The site on UPF0225 protein ACH61_02400 poses a problem of mixed chemistry. Aromatic rings and a methionine offer greasy surface to cover, but they lie among acidic and other polar side chains that are costly to bury without a partner. The binder facing this surface is a nanobody, and both chains are numbered sequentially as shown, with no antibody numbering scheme. All structures and binding effects described here are computed, and none has been measured.

Target sequence: MHTRAPPRSAGRSRSACHTERMHPADSCPCGSRRHYADCCRPAHLGEEPSPTAERLMRSRFSANVLGSAPYLLASWHPSTRPSRIDLDDDVRWRRLQIVDTVGGGEGDEEGLVEFRASYHSPAGAGLVHERSRFVRETGRWLYLDGEMLGDGS

Starting nanobody: QVQLQESGGGLVQAGGSLRLSCTYSGQTLGTWAMGWFRQAPGKERETVATIRFVDGKTQYADAVKGRFTISRDNAKDTVYLEMNSLKPEDTAVYYCASFGYSAAMGRYINWGQGTQVTVSS

A model of the two together, with the target as the first chain:
């Protein structure tokens, strides 16, 4: 059972929340070319909801880079949310490319975001191609579910 | 997306041997491990053996240690399960699985269609 924002243990491990190690002036991991402080950090801190599905997708990618499982779960729709998400410390997500969006704007209730994401792992460089569904409930965009896409999808 | 094709299942007498094969294709750069799982009638799917791609490290369920061997042939894009000293309780549908990465979901598992192994007493 995942609980919301449990207290951190006294000792820090290498799998601890990485947002404490990101300088606010660093470039945002989501690839927007904005500083983290002005891009994904407000969403990660719970200060501002993401205004579009794409912005939520970018904030979830940044959380993946930073290793924040709590944020990934908190931004996941309850109907599809797993009890835990396994982030691999050996995977370093590198770049996000938004390929297409359908809906997901400030006035919409549903959206699709198609993206490619690159990573490095002990087995070498890799790339995933995914299409994620998002819904807006009570003023918040939430990740609903998605699919891994193959060549030519 | 990794595509998996199992083969090698069948009927075998207790004490016999069988070799399962799983050929994988498609986008494999994201795969960090593969494994064999099994599901007997009325039971939950359980891990049998896994092999990590980065270093070849293997792990086995206690029930199969010393009898089953998982291996990988990179030249043939195939993972094998050698099953020796088979017992009736090894009867199950055996599934090949690959473990990959998803930016949205974290680690994820691709499943094969399964192959039936039946061990007669």
């Amino acid at each position: 059972m995942h609980t919301r924002a449990p207290p951190r243990s006294a000792g820090r491990s290498r799998s601890a929340c990485h947002t404490e190690r990101m300088h606010p002036a660093d470039s945002c991991p989501c690839g927007s070319r904005r500083h983290y402080a002005d891009c994904c950090r407000p969403a990660h801190l719970g200060e501002e909801p993401s205004p579009t599905a794409e912005r939520l997708m970018r904030s979830r990618f940044s959380a993946n880079v930073l290793g924040s499982a709590p944020y990934l779960l908190a931004s996941w729709h309850p109907s599809t949310r797993p009890s835990r998400i396994d982030l691999d410390d050996d995977v370093r997500w590198r770049r996000l490319q938004i390929v297409d969006t359908v809906g997901g704007g400030e006035g919409d209730e549903e959206g699709l975001v198609e993206f490619r994401a690159s990573y490095h792992s002990p087995a070498g460089a890799g790339l995933v191609h995914e299409r994620s569904r998002f819904v807006r409930e009570t003023g918040r965009w939430l990740y609903l579910d998605g699919e891994m896409l193959g060549d030519g999808s | 997306q990794v595509q998996l094709q199992e083969s090698g299942g069948g009927l075998v007498q207790a004490g016999g041997s069988l070799r399962l094969s799983c050929t994988y294709s498609g986008q494999t750069l994201g795969t960090w491990a593969m494994g064999w799982f099994r599901q007997a009638p009325g039971k939950e799917r359980e891990t049998v053996a896994t092999i990590r791609f980065v270093d070849g490290k293997t792990q086995y369920a206690d029930a199969v240690k010393g009898r089953f061997t998982i291996s990988r042939d990179n030249a043939k894009d195939t993972v094998y399960l050698e099953m020796n000293s088979l017992k009736p309780e090894d009867t199950a549908v055996y599934y090949c699985a690959s473990f990959g990465y998803s930016a949205a979901m974290g680690r994820y598992i691709n499943w094969g269609q399964g192959t039936q192994v039946t061990v007669s007493s």

At the start, CDR3 supplies most of the interface. Its stretch from Tyr101 to Met105 lies against the target's Trp76, Trp93, Phe115, Tyr119, Tyr143 and Met148, and hydrogen bonds to the target's Arg60, Asn64, Asp88 and Glu130. Every replacement below is in the nanobody, and each mutant is built on and compared with the best design so far.

The first mutant changes Tyr101 to Trp and Ser102 to Gly, both in CDR3, and predicted affinity falls sharply. Tyr101 hydrogen bonds to the target's Asp88 and rests against Val91, Trp93 and Tyr119, while Ser102 hydrogen bonds to the target's Glu130 and touches Met148. The mutant has no reliable bound position, so its contacts are unknown. Both hydroxyls are gone, and either loss could matter.

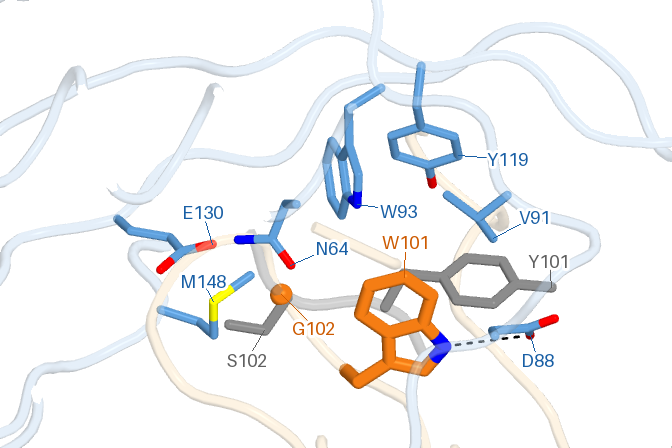
Tyr101 to Trp and Ser102 to Gly near the target's Asp88, Trp93, Tyr119 and Glu130, with old side chains gray, new ones orange and target residues blue. These views use one predicted model apiece and draw its polar contacts as dashes; the text counts only contacts that most of the models share.

Changing Met105 to Trp and Gly106 to Val, further along CDR3, gives a much poorer predicted binder. Met105 lies against the target's Trp76 and Met148, and Gly106 grazes Ile85, Asp86 and Leu87. The mutant cannot be placed with confidence, perhaps because a rigid ring and a branched side chain overfill space that suits flexible methionine and glycine.

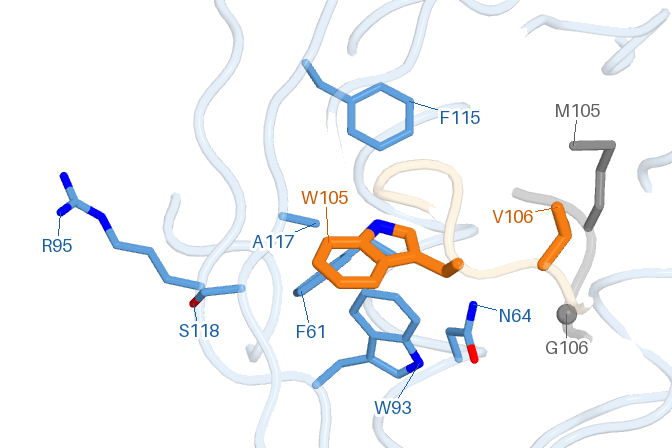
Met105 to Trp and Gly106 to Val, laid onto the earlier design's pose, with the target's Phe61, Asn64, Trp93 and Phe115.

With Gln27 to Phe in CDR1 and Ala103 to Trp in CDR3, the modelled interaction gets far weaker. Gln27 only brushes the target's Leu127. Ala103 sets its methyl against the target's Trp93 and Phe115 while its backbone hydrogen bonds to Asn64 and Glu130. No convincing complex emerges, and an indole in that close fit is the likelier cause.

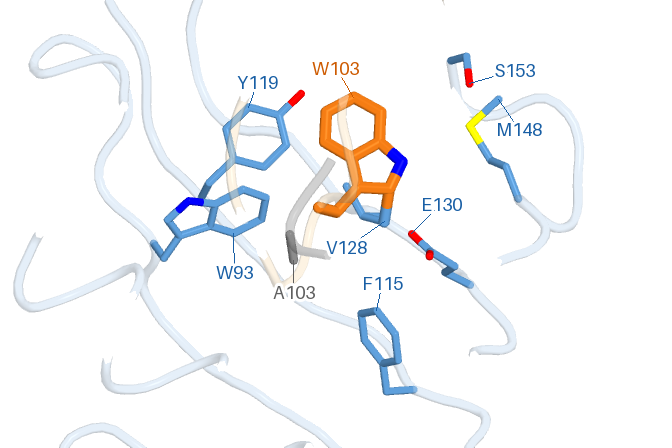
Ala103 to Trp among the target's Trp93, Phe115, Tyr119 and Glu130.

A CDR1 mutant combines Gly30 to Asn with Trp32 to Tyr, and predicted affinity rises. Gly30 hydrogen bonds to the target's Tyr119 through its backbone. Asn30 also bonds to Tyr119 and adds packing on Val128, and the nanobody's Tyr101 now reaches the target's Ser121. Neither ring at position 32 makes a steady contact. The extra packing may explain the gain, though the replacements cannot be separated. Both are carried forward.

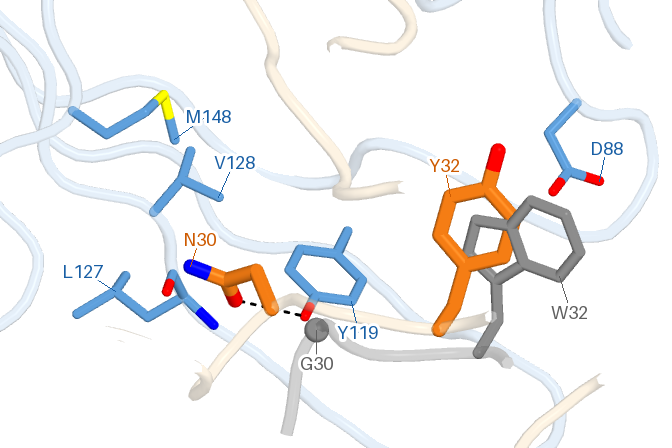
Gly30 to Asn and Trp32 to Tyr near the target's Tyr119, Leu127 and Val128.

Gln27 to Arg, paired with Ala104 to Leu in CDR3, makes a far poorer predicted binder. Gln27 here skims the target from Met148 to Asp151. Ala104 touches the target's Tyr143, and its backbone hydrogen bonds to Arg60 and Glu130. The mutant's placement is uncertain, but leucine could plausibly push that backbone away from its partners.

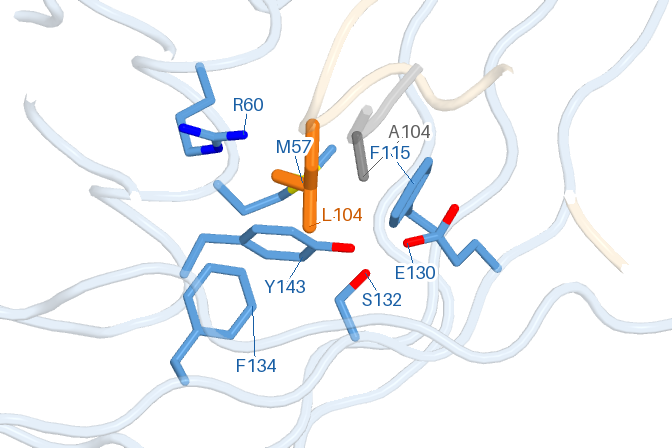
Ala104 to Leu beside the target's Arg60, Phe115, Glu130 and Tyr143.

When Asp55 to Thr in CDR2 joins Tyr108 to Ser in CDR3, the modelled interaction gets stronger. Position 55 has no steady contact before or after, and Ser108 touches the target's Met148 as the tyrosine did. The nanobody shifts, however: Arg52 gains a salt bridge to the target's Asp88, Ala104 packs against Phe115, and Met105 meets Met148. Shedding a bulky ring, or a negative charge facing an acidic site, may allow this seating. The mutant becomes the best design so far.

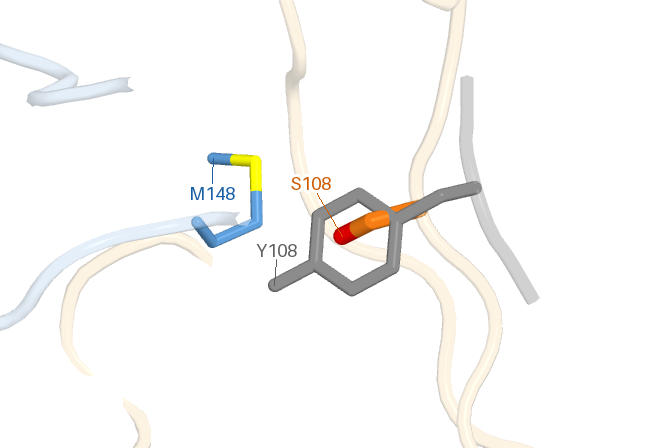
Tyr108 to Ser next to the target's Met148.

Next come Arg52 to Glu in CDR2 and Ser108 to Pro, and predicted affinity falls. Arg52 forms salt bridges with the target's Asp88 and Asp90, whereas Glu52 pairs with the target's Arg8 in a shifted complex. Pro108 and Ser102 both lose hold of the target's Met148. The nanobody's Phe37 and Phe99 pick up Thr3 and Pro6 near the target's N-terminus, apparently a poor trade. Repulsion between glutamate and the aspartates is a likely contributor.

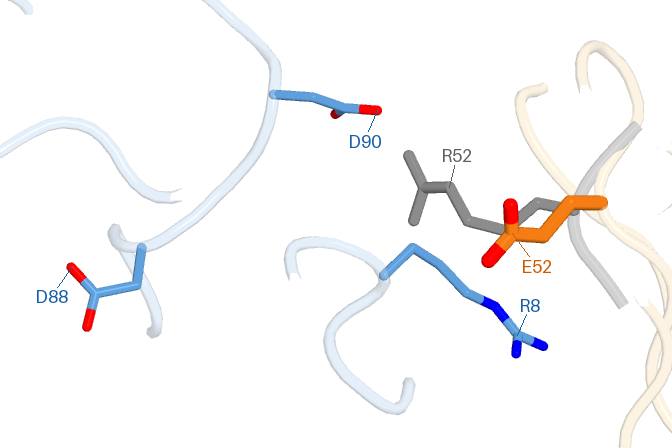
Arg52 to Glu with the target's Arg8, Asp88 and Asp90.

The modelled interaction gets much weaker with Arg52 to Asn and Ala104 to Pro, and no dependable bound arrangement remains. Neutral asparagine cannot reproduce the salt bridges to the target's Asp88 and Asp90. Proline lacks a backbone NH and restricts the loop just where Ala104 bonds to the target's Arg60 and Glu130. Either could account for the loss.

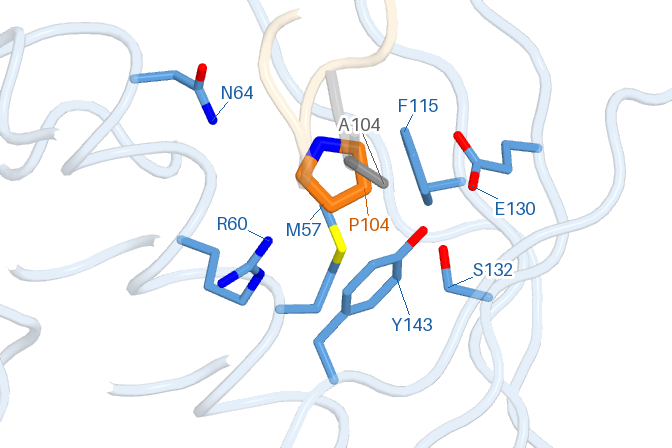
Ala104 to Pro near the target's Arg60, Asn64, Glu130 and Tyr143.

Leu29 to Phe in CDR1, together with Ser108 to Gly, lowers predicted affinity steeply. Phe29, like the leucine, only grazes the target's Tyr119. Gly108 gives up the serine's contact with the target's Met148, and Ser102 and Met105 lose it too, although Met105 gains the target's Trp76. Uncovering Met148 may be the cost, but phenylalanine could also disturb CDR1.

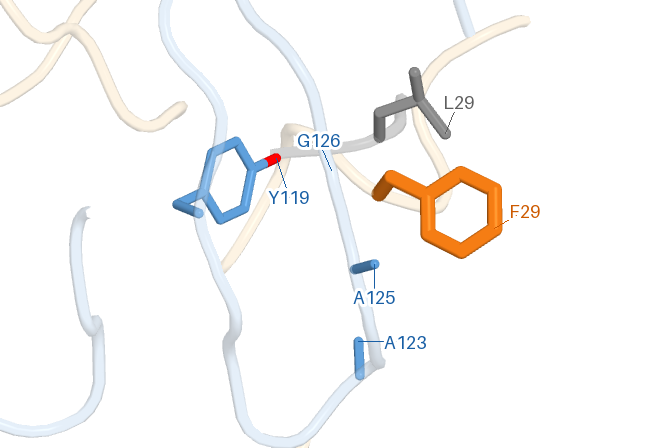
Leu29 to Phe near the target's Tyr119 and Ala123, with the old binder laid onto the new pose.

The mutant with Arg52 to Lys and, in CDR3, Gly100 to Val is a better predicted binder. Lysine keeps the salt bridges to the target's Asp88 and Asp90. Val100 lightly touches the target's Met148, where glycine had no steady contact, and Thr55 settles against the target's Pro122. Meanwhile Asn30 loses its hydrogen bond to Tyr119, Tyr101 leaves Ser121, and Ala104 leaves Phe115. This mixed exchange does not clearly explain the gain. Both replacements stay in the best design so far.

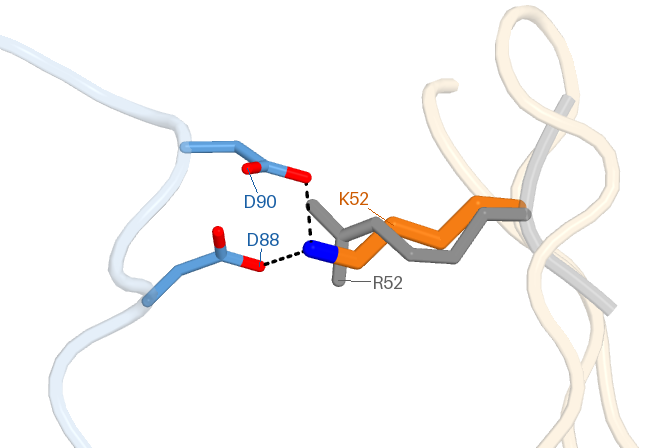
Arg52 to Lys facing the target's Asp88 and Asp90.

With Asn30 to Ala and Thr55 to Asn, the modelled interaction gets weaker. Asn30 by now only brushes the target's Tyr119 and Leu127; Ala30 packs against Tyr119, and Tyr101 regains the target's Ser121. Asn55, however, loses the threonine's contact with the target's Pro122. Threonine's methyl may suit that nonpolar ring better than an amide does.

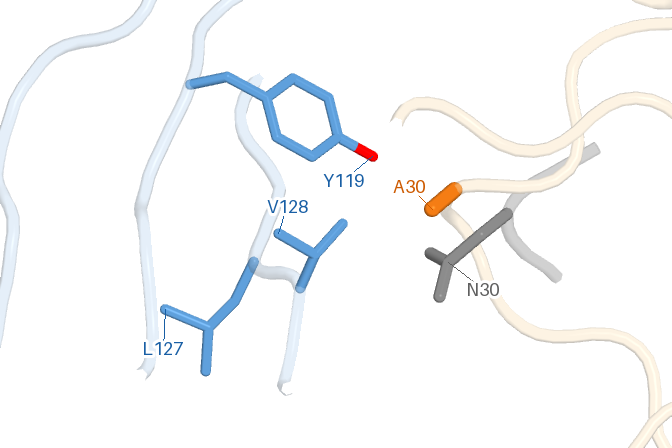
Asn30 to Ala near the target's Tyr119, Leu127 and Val128.

Ser102 to Leu and Ser108 to Ile produce a much poorer predicted binder, with no trustworthy placement. Both serines touch the target's Met148, which might seem to invite greasier side chains. But leucine cannot replace the Ser102 hydrogen bond to the target's Glu130, and the added bulk may crowd the loop.

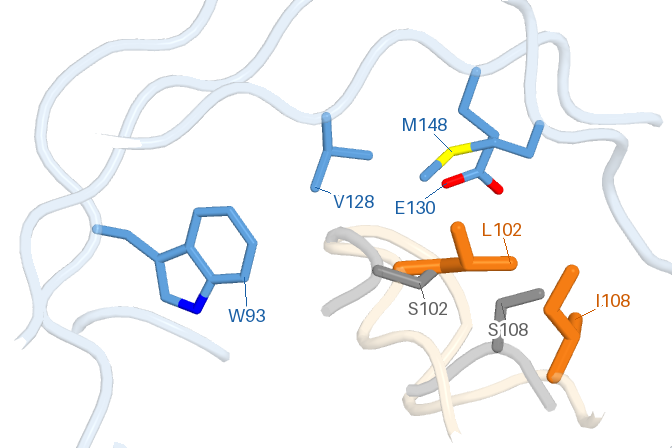
Ser102 to Leu and Ser108 to Ile around the target's Trp93, Glu130 and Met148.

Predicted affinity drops heavily after Tyr32 to Val and Gly106 to Pro. Position 32 stays marginal, grazing the target's Asp88 before and Asp88 and Asp90 after. Pro106 packs against the target's Trp76, Ile85 and Leu87, where glycine only brushed Ile85, and Tyr101 and Ala104 recover Ser121 and Phe115. Yet Thr55 loses Pro122, Tyr101 no longer packs against Asp88, and Ser108 loses Met148. Proline may win its local packing by bending the loop away from other partners.

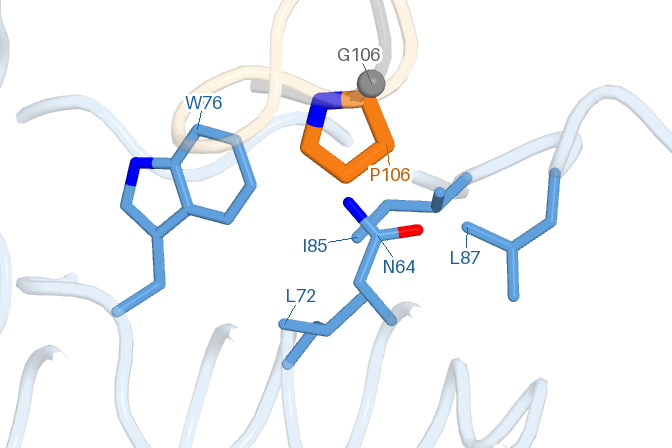
Gly106 to Pro near the target's Trp76, Ile85 and Leu87.

Introducing Ser102 to Phe and Gly106 to Tyr makes the modelled interaction far weaker, and the complex is too uncertain to yield contacts. Phenylalanine removes the hydroxyl that serves the target's Glu130, and tyrosine puts a large ring where glycine just clears the target's Ile85. Either may be too big for this loop's position on the target.

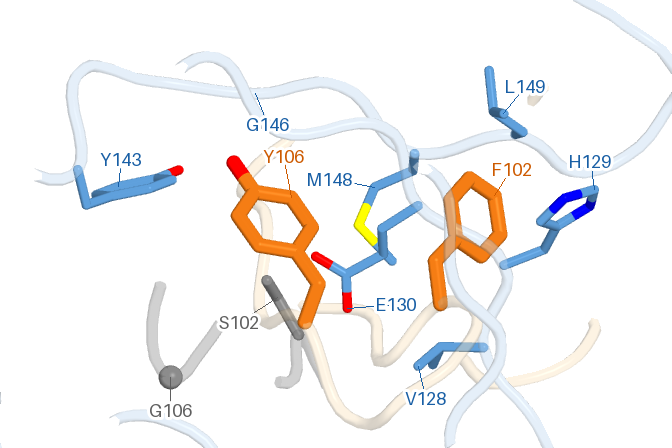
Ser102 to Phe and Gly106 to Tyr, laid onto the earlier design's pose, with the target's Glu130, Tyr143 and Met148.

Tyr101 to Leu with Ala103 to Val gives a far poorer predicted binder. Leu101 keeps the target's Val91, Trp93 and Tyr119 but misses Asp88. Val103 retains the alanine's packing and backbone bonds and adds the target's Phe61. The nanobody shifts, so that Asn30 gains the target's Val128 and Met148 and Thr55 gains Ala123, while Lys52 loses its salt bridge to Asp88 and both Val54 and Thr55 leave Pro122. A changed fit at the center of CDR3 seems to unseat CDR2.

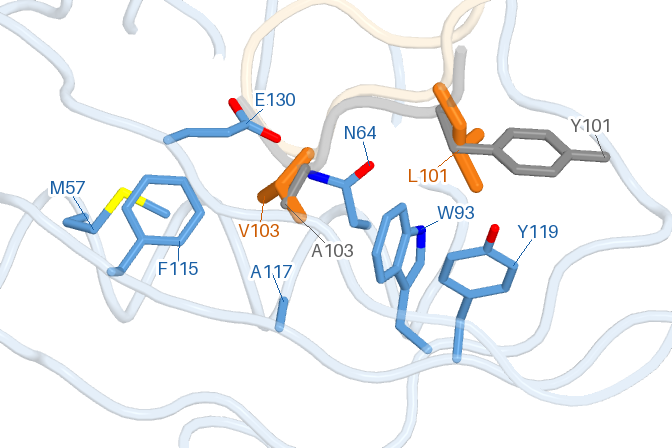
Ala103 to Val and Tyr101 to Leu among the target's Asn64, Trp93, Phe115 and Tyr119.

For Tyr32 to Phe and Ser102 to Glu, predicted affinity falls a long way, and no clear binding position is found. Tyr32 has only a glancing contact with the target's Asp88. Suspicion therefore rests on Glu102, which swaps a small hydrogen bond donor for a longer, negative side chain beside the target's Glu130.

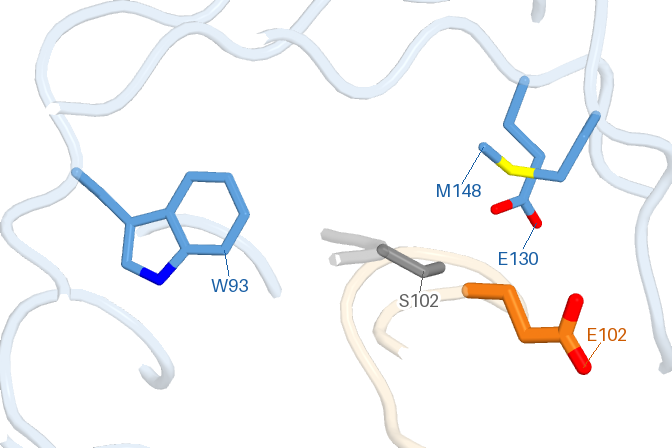
Ser102 to Glu near the target's Trp93, Glu130 and Met148.

Asn30 to Trp and Ser102 to Arg leave the modelled interaction much weaker, again without a credible complex. Tryptophan adds considerable bulk where Asn30 skims the target's Tyr119 and Leu127. Arginine could in principle pair with the target's Glu130, but the results at position 102 suggest that the site needs a side chain both small and able to hydrogen bond.

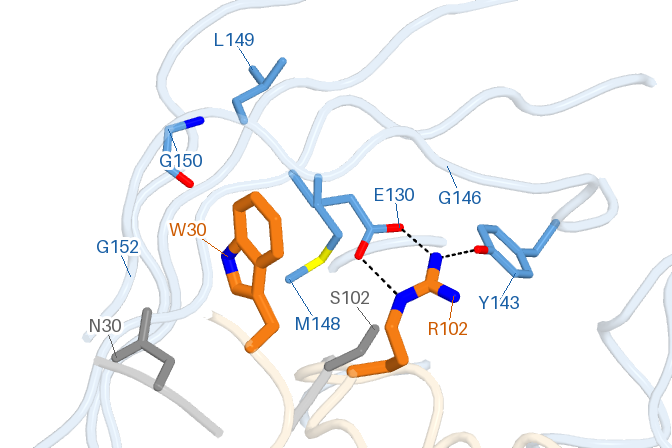
Ser102 to Arg and Asn30 to Trp, with the target's Glu130, Tyr143 and Met148.

The best design overall carries Gly30 to Asn, Trp32 to Tyr, Arg52 to Lys, Asp55 to Thr, Gly100 to Val and Tyr108 to Ser. It is a far better predicted binder than the starting nanobody, and its interface is modelled with confidence.

Final nanobody: QVQLQESGGGLVQAGGSLRLSCTYSGQTLNTYAMGWFRQAPGKERETVATIKFVTGKTQYADAVKGRFTISRDNAKDTVYLEMNSLKPEDTAVYYCASFVYSAAMGRSINWGQGTQVTVSS

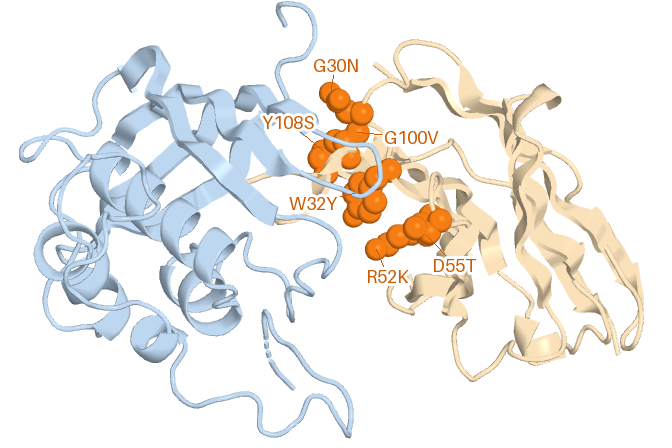
The whole final complex, with the target pale blue, the binder pale orange and side chains that differ from the start as orange spheres.

Because replacements come in pairs, preferences at single positions are inferences. The predictions favor keeping the nanobody's CDR3 core: Tyr101 spanning the target's Asp88, Val91, Trp93 and Tyr119; Ser102 bonding to Glu130; alanines at 103 and 104, small enough for their backbone to reach Arg60, Asn64 and Glu130; flexible Met105 against Trp76 and Tyr143; and glycine at 106. Around that core they favor a positive charge at 52 for the target's Asp88 and Asp90, compact side chains such as Val54 and Thr55 against its Pro122, and serine at 108 against its Met148. They disfavor added bulk from 102 to 106, proline at 104, 106 or 108, glycine at 102 or 108, and acidic side chains facing the target's carboxylates.